The binder covered a patch of loop and helix on RaiA, a ribosome-associated translation inhibitor from Verrucomicrobiota. Leucines and a tryptophan gave this surface an oily middle, bordered by arginines, threonines and an aspartate.

Target sequence: MTTTMRLNVQHLNIRSLDTLDSWVEKQIFALGRARQIDEANIRLVRLEDASPAYQVNVHLVTPGPDVYAETRDHTLRAAFAKAMAQLRGQITSRTTKRLQRLKSNIKARRGG

Starting minibinder, 85 residues: SNAERIEIEEMADIMVPALKGGGNVEKIAEDAVDWAKTFGGKAKKALIIFKARFEKLAKENAGNPKVVAGIKKVIARLEKEIAKQ

A model of the two together, with the target as the first chain:
């Protein structure tokens, strides 16, 4: 059952197309297998006078802290791939950063 | 323009994973044609660029016969539409 995740895809200067939205949604659902996501808000943007021309914004609402990504690239697919990598990194790095802080605190006590 | 070519090629690149994931080939083919027609007077050129990109993607996915078969169906639909233009 996927009805517990609210998923919103917004388009700015990008034509809406079922295939594009399904492609986005599948990748967000894949993140949801690694961490519970209650709501995902995705904005796909084509910037008229910018290089890189494509921007992706993702906001994930989780039982823990919210997760955000904002990326730009020369194609929508590349910008979205960067966003997915950032979101995955944030999910993984929370556990890693906590362990690193604990190790640093132990070292500081011994050293000083 | 080069920006339009990149845009069309990107959409093809997005559609191939949908074929790999068991998406409805006929719907994907019609979506491709409908999307290309949004280029208005450049629709025929867009369809031709789309077809060429799908031909390249078929070669890149040669190890997956199901995907190649789906791509060939999309190409056939694009060819039919090009002939009408």
């Amino acid at each position: 059952m996927t009805t517990t995740m609210r998923l919103n895809v917004q388009h700015l200067n990008i034509r809406s197309l079922d295939t594009l939205d399904s492609w986005v949604e599948k990748q967000i659902f894949a993140l949801g297998r690694a961490r519970q996501i209650d709501e995902a808000n995705i904005r796909l943007v084509r910037l008229e006078d910018a290089s890189p021309a494509y921007q992706v914004n993702v906001h994930l609402v989780t039982p823990g802290p919210d997760v955000y990504a904002e990326t730009r690239d020369h194609t929508l697919r590349a910008a979205f791939a960067k966003a997915m990598a950032q979101l995955r990194g944030q999910i993984t790095s929370r556990t890693t950063k906590r362990l690193q802080r604990l190790k640093s605190n132990i070292k500081a006590r011994r050293g000083g | 323009s080069n920006a339009e070519r990149i845009e069309i090629e990107e959409m093809a690149d997005i559609m191939v994973p949908a074929l790999k994931g068991g998406g409805n080939v006929e719907k994907i083919a019609e979506d491709a044609v409908d999307w290309a027609k949004t280029f208005g007077g450049k629709a025929k050129k867009a369809l031709i660029i789309f077809k060429a990109r799908f031909e390249k993607l078929a070669k890149e996915n040669a190890g997956n016969p199901k995907v190649v078969a789906g791509i060939k169906k999309v190409i056939a639909r694009l060819e039919k539409e090009i002939a009408k233009q």

Every structure and binding outcome here was computed, and none was measured in an assay.

On the binder's first helix, Met11, Ile14 and Met15 lay against target Leu17, Thr19, Leu20 and Trp23, while Glu7, Glu10 and Asp13 faced the arginines. On its second helix, Lys27 paired with target Asp18, and Trp35 covered target Arg15 and Leu17. Each mutant was made from, and compared with, the best design so far, called the template.

## Mutant 1: E10D

After E10D, the binder was predicted to hold the target more tightly than the starting design did. Glu10 had hydrogen-bonded to target Thr75 and the backbone of Leu76 and Arg77. The shorter Asp10 kept the Arg77 backbone bond and added a salt bridge to that arginine, while binder Asp31 gained contact with target Thr19. The shorter acid may have seated the binder better. E10D was kept.

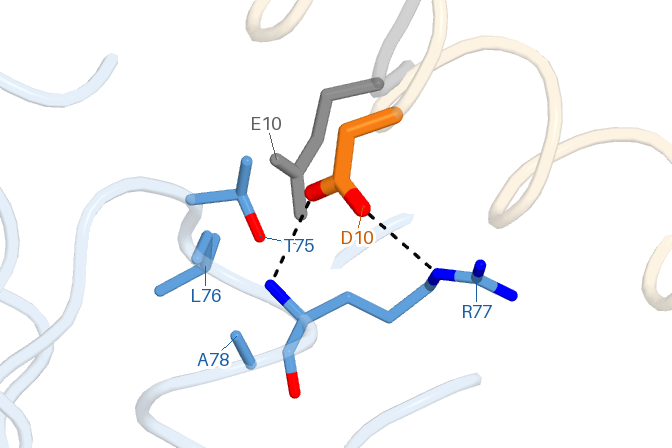
E10D, with the old side chain gray, the new one orange, and target Thr75, Leu76 and Arg77 blue. Dashes in these pictures mark polar contacts in a single prediction; the description keeps to bonds found in a majority of the models.

## Mutant 2: D10W

D10W likely made the binder looser than the template. Trp10 reached target Leu20, Trp23 and Arg77 but gave up the aspartate's polar bonds, and binder Glu7 and Asp13 each lost a salt bridge. The added nonpolar contact apparently could not repay those losses, and Asp10 stayed.

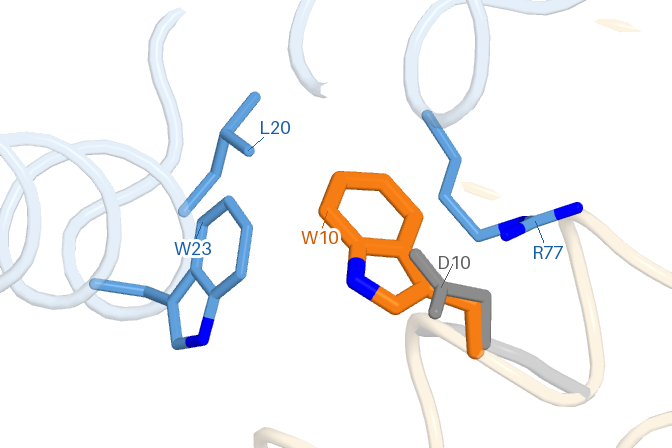
D10W beside target Leu20, Trp23 and Arg77, with the old binder laid onto the new pose.

## Mutant 3: I14V

When modeled, I14V appeared to leave binding about unchanged. Valine, one carbon smaller but similarly branched, touched the same target residues as isoleucine: Leu20, Trp23 and Arg77. The patch seemed to tolerate a small trim. The template kept Ile14.

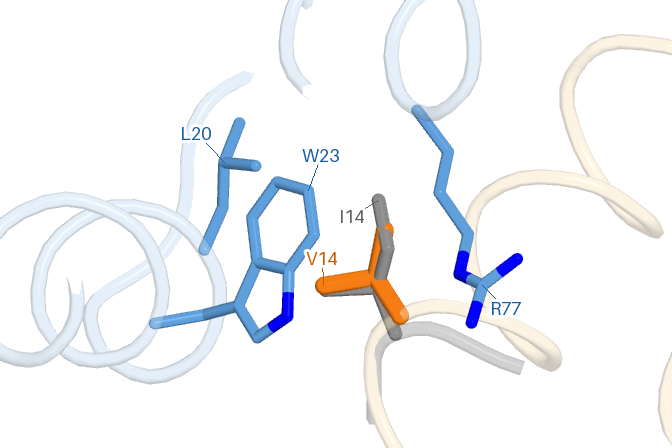
I14V with target Leu20, Trp23 and Arg77.

## Mutant 4: K27Y

The binder with K27Y was a far weaker predicted hit than the template and was dropped. Lys27 had formed a salt bridge with target Asp18, whereas the mutant could not be placed reliably on the target. A bulky ring may have suited this polar edge poorly.

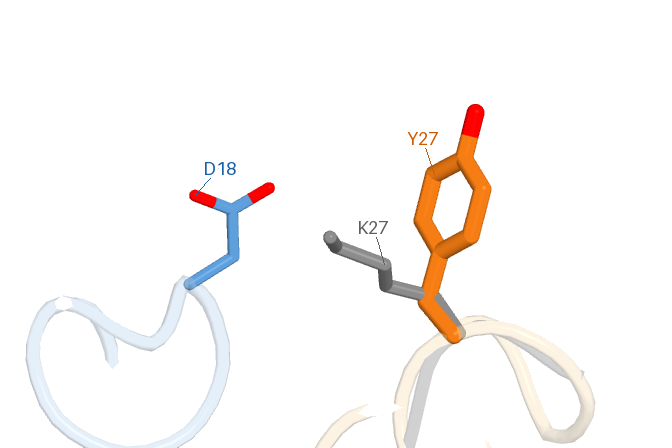
K27Y laid onto the earlier pose, beside target Asp18.

## Mutant 5: W35F

After W35F, the modeled binder held on far more tightly than the template. There, Trp35 had touched only target Leu17, whereas Phe35 lay against both Leu17 and Arg15. Binder Glu7 and Thr38 also gained polar bonds to that arginine, although Asp10 lost its salt bridge and Glu7 left target Tyr54. The smaller ring plausibly let the target loop settle closer. W35F was carried forward.

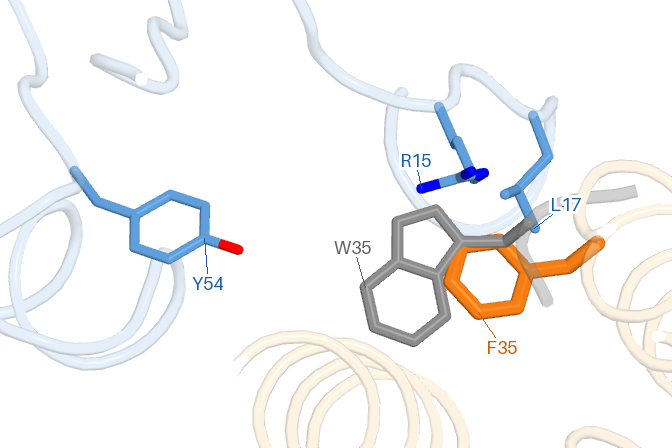
W35F with target Arg15, Leu17 and Tyr54.

## Mutant 6: D10V

D10V was predicted to make a far looser binder and was set aside. Asp10 had accepted hydrogen bonds from the backbone of target Leu76 and Arg77, at the start of a helix, where exposed amides favor an acid. Valine's side chain cannot do this, which may explain why no convincing complex emerged.

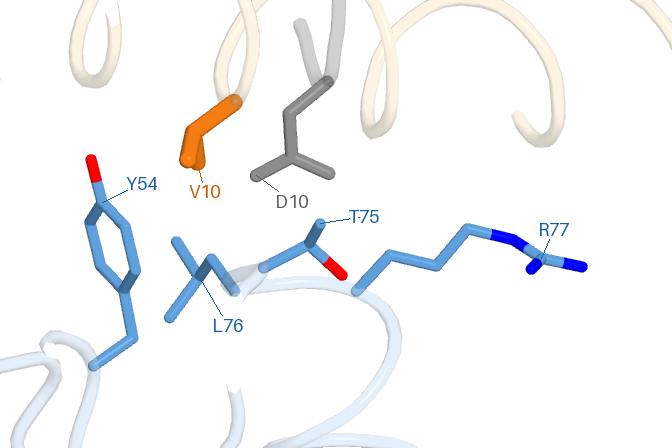
D10V with target Tyr54, Thr75, Leu76 and Arg77.

## Mutant 7: I14M

In the model, I14M appeared to impair binding severely, so it was not kept. Ile14 had nestled against target Leu20, Trp23 and Arg77, but the mutant's position was uncertain. Methionine is also nonpolar, suggesting that isoleucine's compact, branched shape mattered.

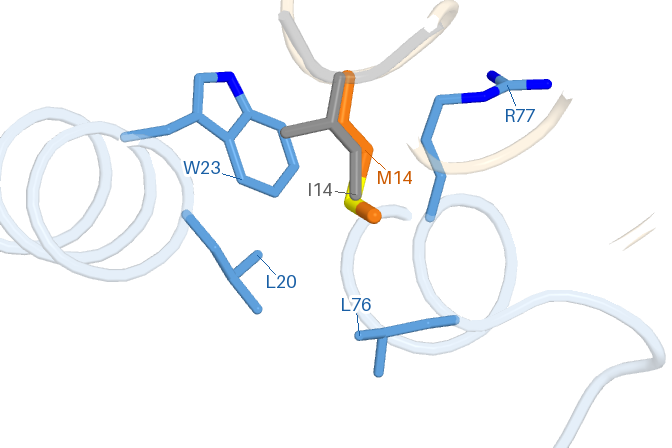
I14M with target Leu20, Trp23, Leu76 and Arg77.

## Mutant 8: M11Q

M11Q gave a far weaker computed hit than the template and was discarded. Met11 had rested on target Leu17 and Leu20, and no dependable arrangement was found with glutamine. Its polar amide may have lacked a partner between the leucines.

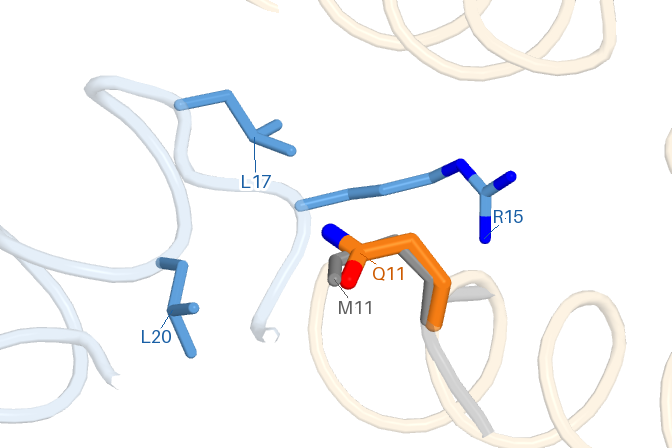
M11Q laid onto the earlier pose, near target Arg15, Leu17 and Leu20.

## Mutant 9: K27L

After K27L, the binder was expected to hold on far more loosely, and Lys27 stayed. Leucine could not pair with target Asp18, and the complex was left unresolved. As with tyrosine, a largely nonpolar group seemed unwelcome beside that acid.

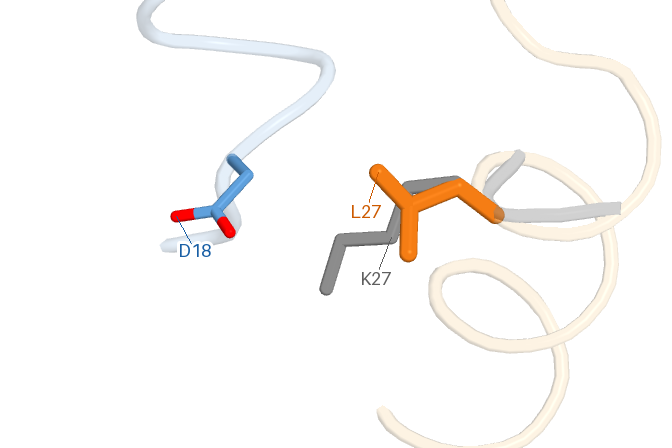
K27L laid onto the earlier pose, beside target Asp18.

## Mutant 10: I28S

I28S likely loosened binding greatly and was not adopted. Ile28, on the binder's second helix, had only grazed target Thr19, so its contacts did not explain why the mutant lacked a credible placement. Isoleucine may instead have supported the binder's own fold.

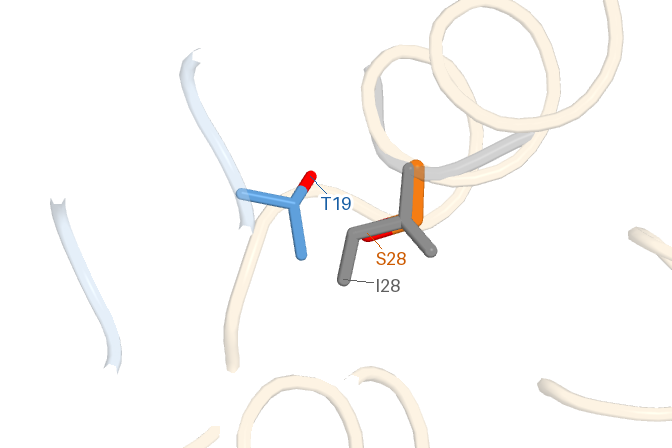
I28S laid onto the earlier pose, near target Thr19.

## Mutant 11: M11L

Modeling M11L suggested sharply impaired binding, so Met11 remained. Methionine's contacts with target Leu17 and Leu20 gave way to an ill-defined complex. Leucine is similarly oily, but its shorter, forked side chain may have lacked the necessary reach or flexibility.

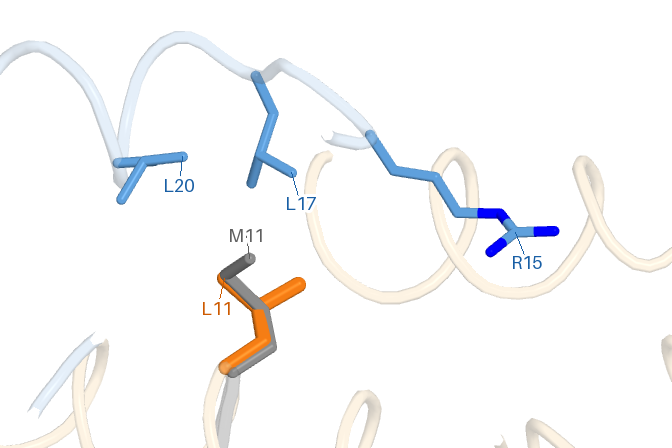
M11L laid onto the earlier pose, near target Arg15, Leu17 and Leu20.

## Mutant 12: I14W

With I14W, the binder was a far weaker predicted hit, and the edit was dropped. No trustworthy fit replaced isoleucine's against target Leu20, Trp23 and Arg77. The indole ring was probably too large for a space that accepted isoleucine and valine.

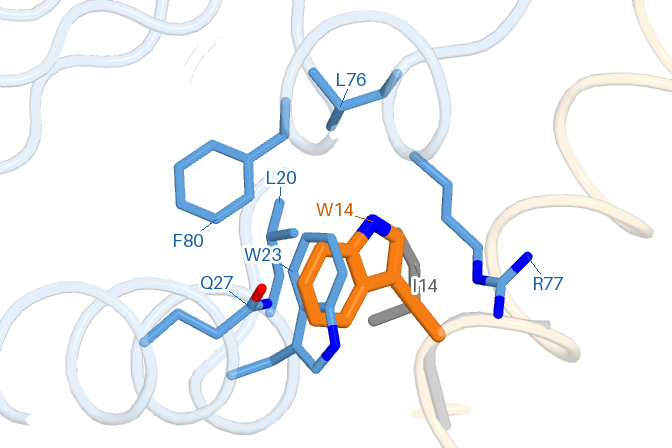
I14W laid onto the earlier pose, among target Leu20, Trp23, Arg77 and Phe80.

## Mutant 13: F35D

After F35D, the computed grip was far looser than the template's, and Phe35 stayed. The ring had covered target Arg15 and Leu17, while the mutant found no reliable position. An acid might attract the arginine, but it apparently could not replace that broad nonpolar face.

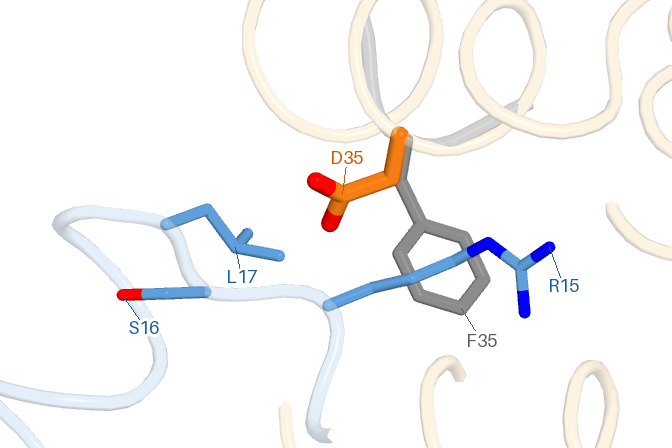
F35D laid onto the earlier pose, beside target Arg15, Ser16 and Leu17.

## Mutant 14: D34K

D34K likely made the binder tighter than the template. Asp34, on the binder's second helix, had made no lasting target contact. Lys34 reached target Leu17, presumably with the hydrocarbon stretch of its side chain, though binder Met11 lost touch with target Leu20. Fuller cover of Leu17 may have helped. D34K joined the template.

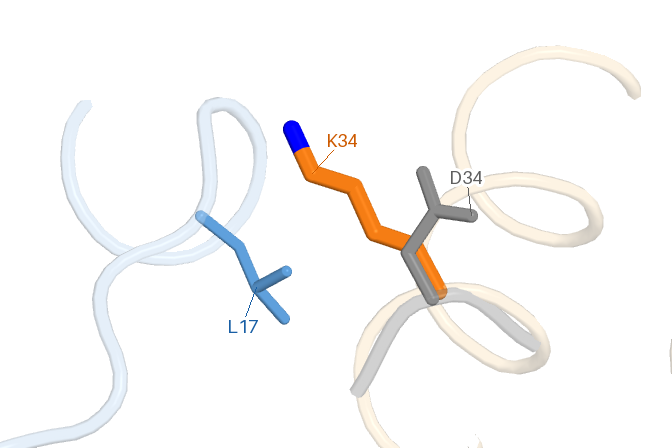
D34K with target Leu17.

## Mutant 15: P17D

As modeled, P17D appeared to enhance binding. Binder Pro17, on the first helix, had only brushed target Trp23. Asp17 lay against that ring, hydrogen-bonded to it and formed a salt bridge with target Arg77, which binder Asp13 relinquished. Removing a proline may also have steadied the helix. The edit was retained.

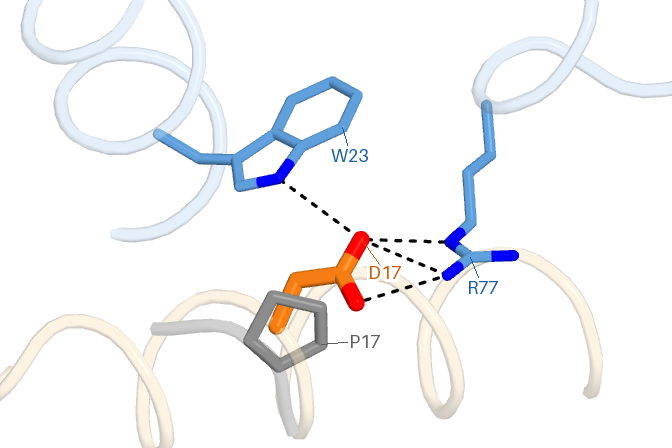
P17D with target Trp23 and Arg77.

## Mutant 16: K27N

The binder with K27N was predicted to be a hit comparable to the template, which kept Lys27. Asn27 lost the salt bridge to target Asp18 and only skimmed Thr19. The bridge thus seemed dispensable here, so tyrosine and leucine may have suffered more from their nonpolar bulk, although they were tried on earlier templates.

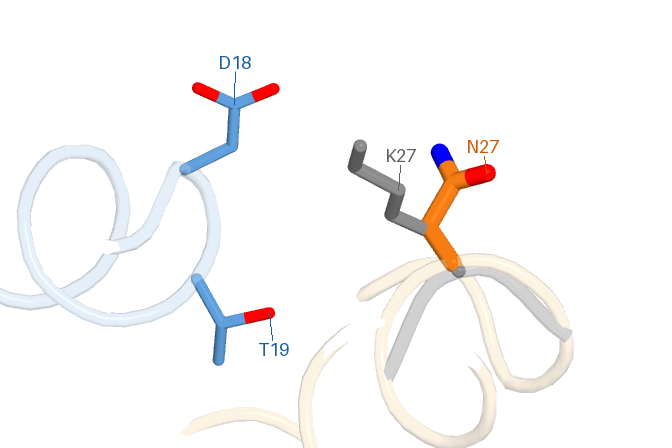
K27N with target Asp18 and Thr19.

## Mutant 17: M11R

After M11R, the modeled binder held on about as tightly as the template, and Met11 stayed. Arg11 traded contact with target Leu17 for a hydrogen bond to the backbone of target Arg15. Long and flexible, it perhaps reached a polar partner that glutamine could not, though the template had also changed.

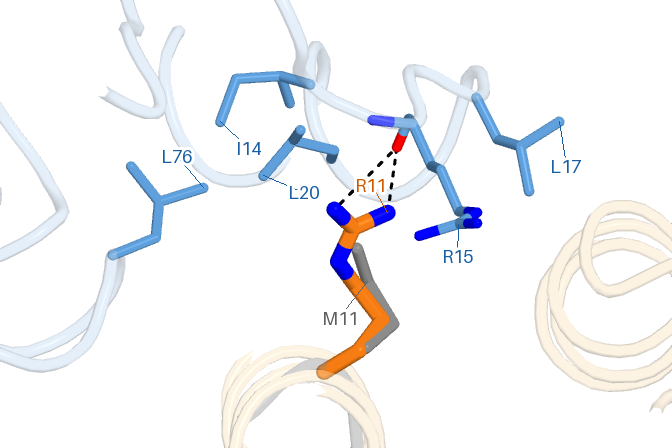
M11R with target Arg15, Leu17 and Leu20.

## The resulting design

The best design combined E10D, P17D, D34K and W35F, and was predicted to bind far better than the start, with a confidently modeled interface.

Final sequence: SNAERIEIEDMADIMVDALKGGGNVEKIAEDAVKFAKTFGGKAKKALIIFKARFEKLAKENAGNPKVVAGIKKVIARLEKEIAKQ

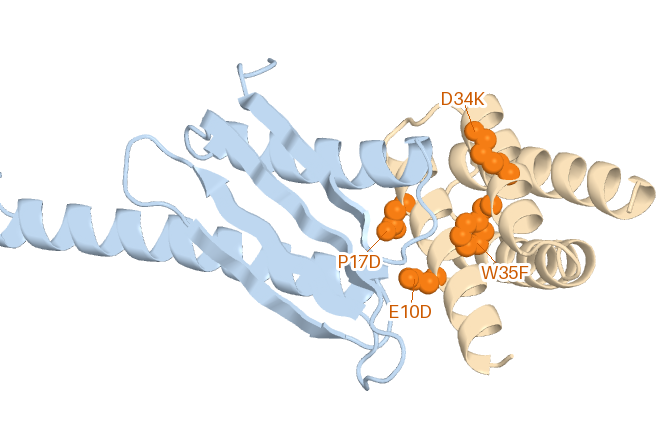
The final complex, with the target pale blue, the binder pale orange and the side chains changed from the start as orange spheres.

On the binder's first helix, the predictions favored short acids at position 10, facing the backbone of target Leu76 and Arg77, and at 17, facing target Trp23 and Arg77. Between them, position 14 suited a compact, branched hydrophobe against target Leu20 and Trp23. Position 11 accepted long, flexible methionine or arginine.

On the second helix, they favored phenylalanine at 35 over target Arg15 and Leu17, lysine at 34 alongside that leucine, isoleucine at 28, and polar lysine or asparagine at 27. Binder Glu7 and Thr38 bonded to target Arg15, and binder Asp31 to target Thr19, but these were never varied.

The predictions argued against nonpolar replacements at 10 or 27, longer or bulkier side chains at 14, glutamine or leucine at 11, serine at 28, and tryptophan or especially aspartate at 35.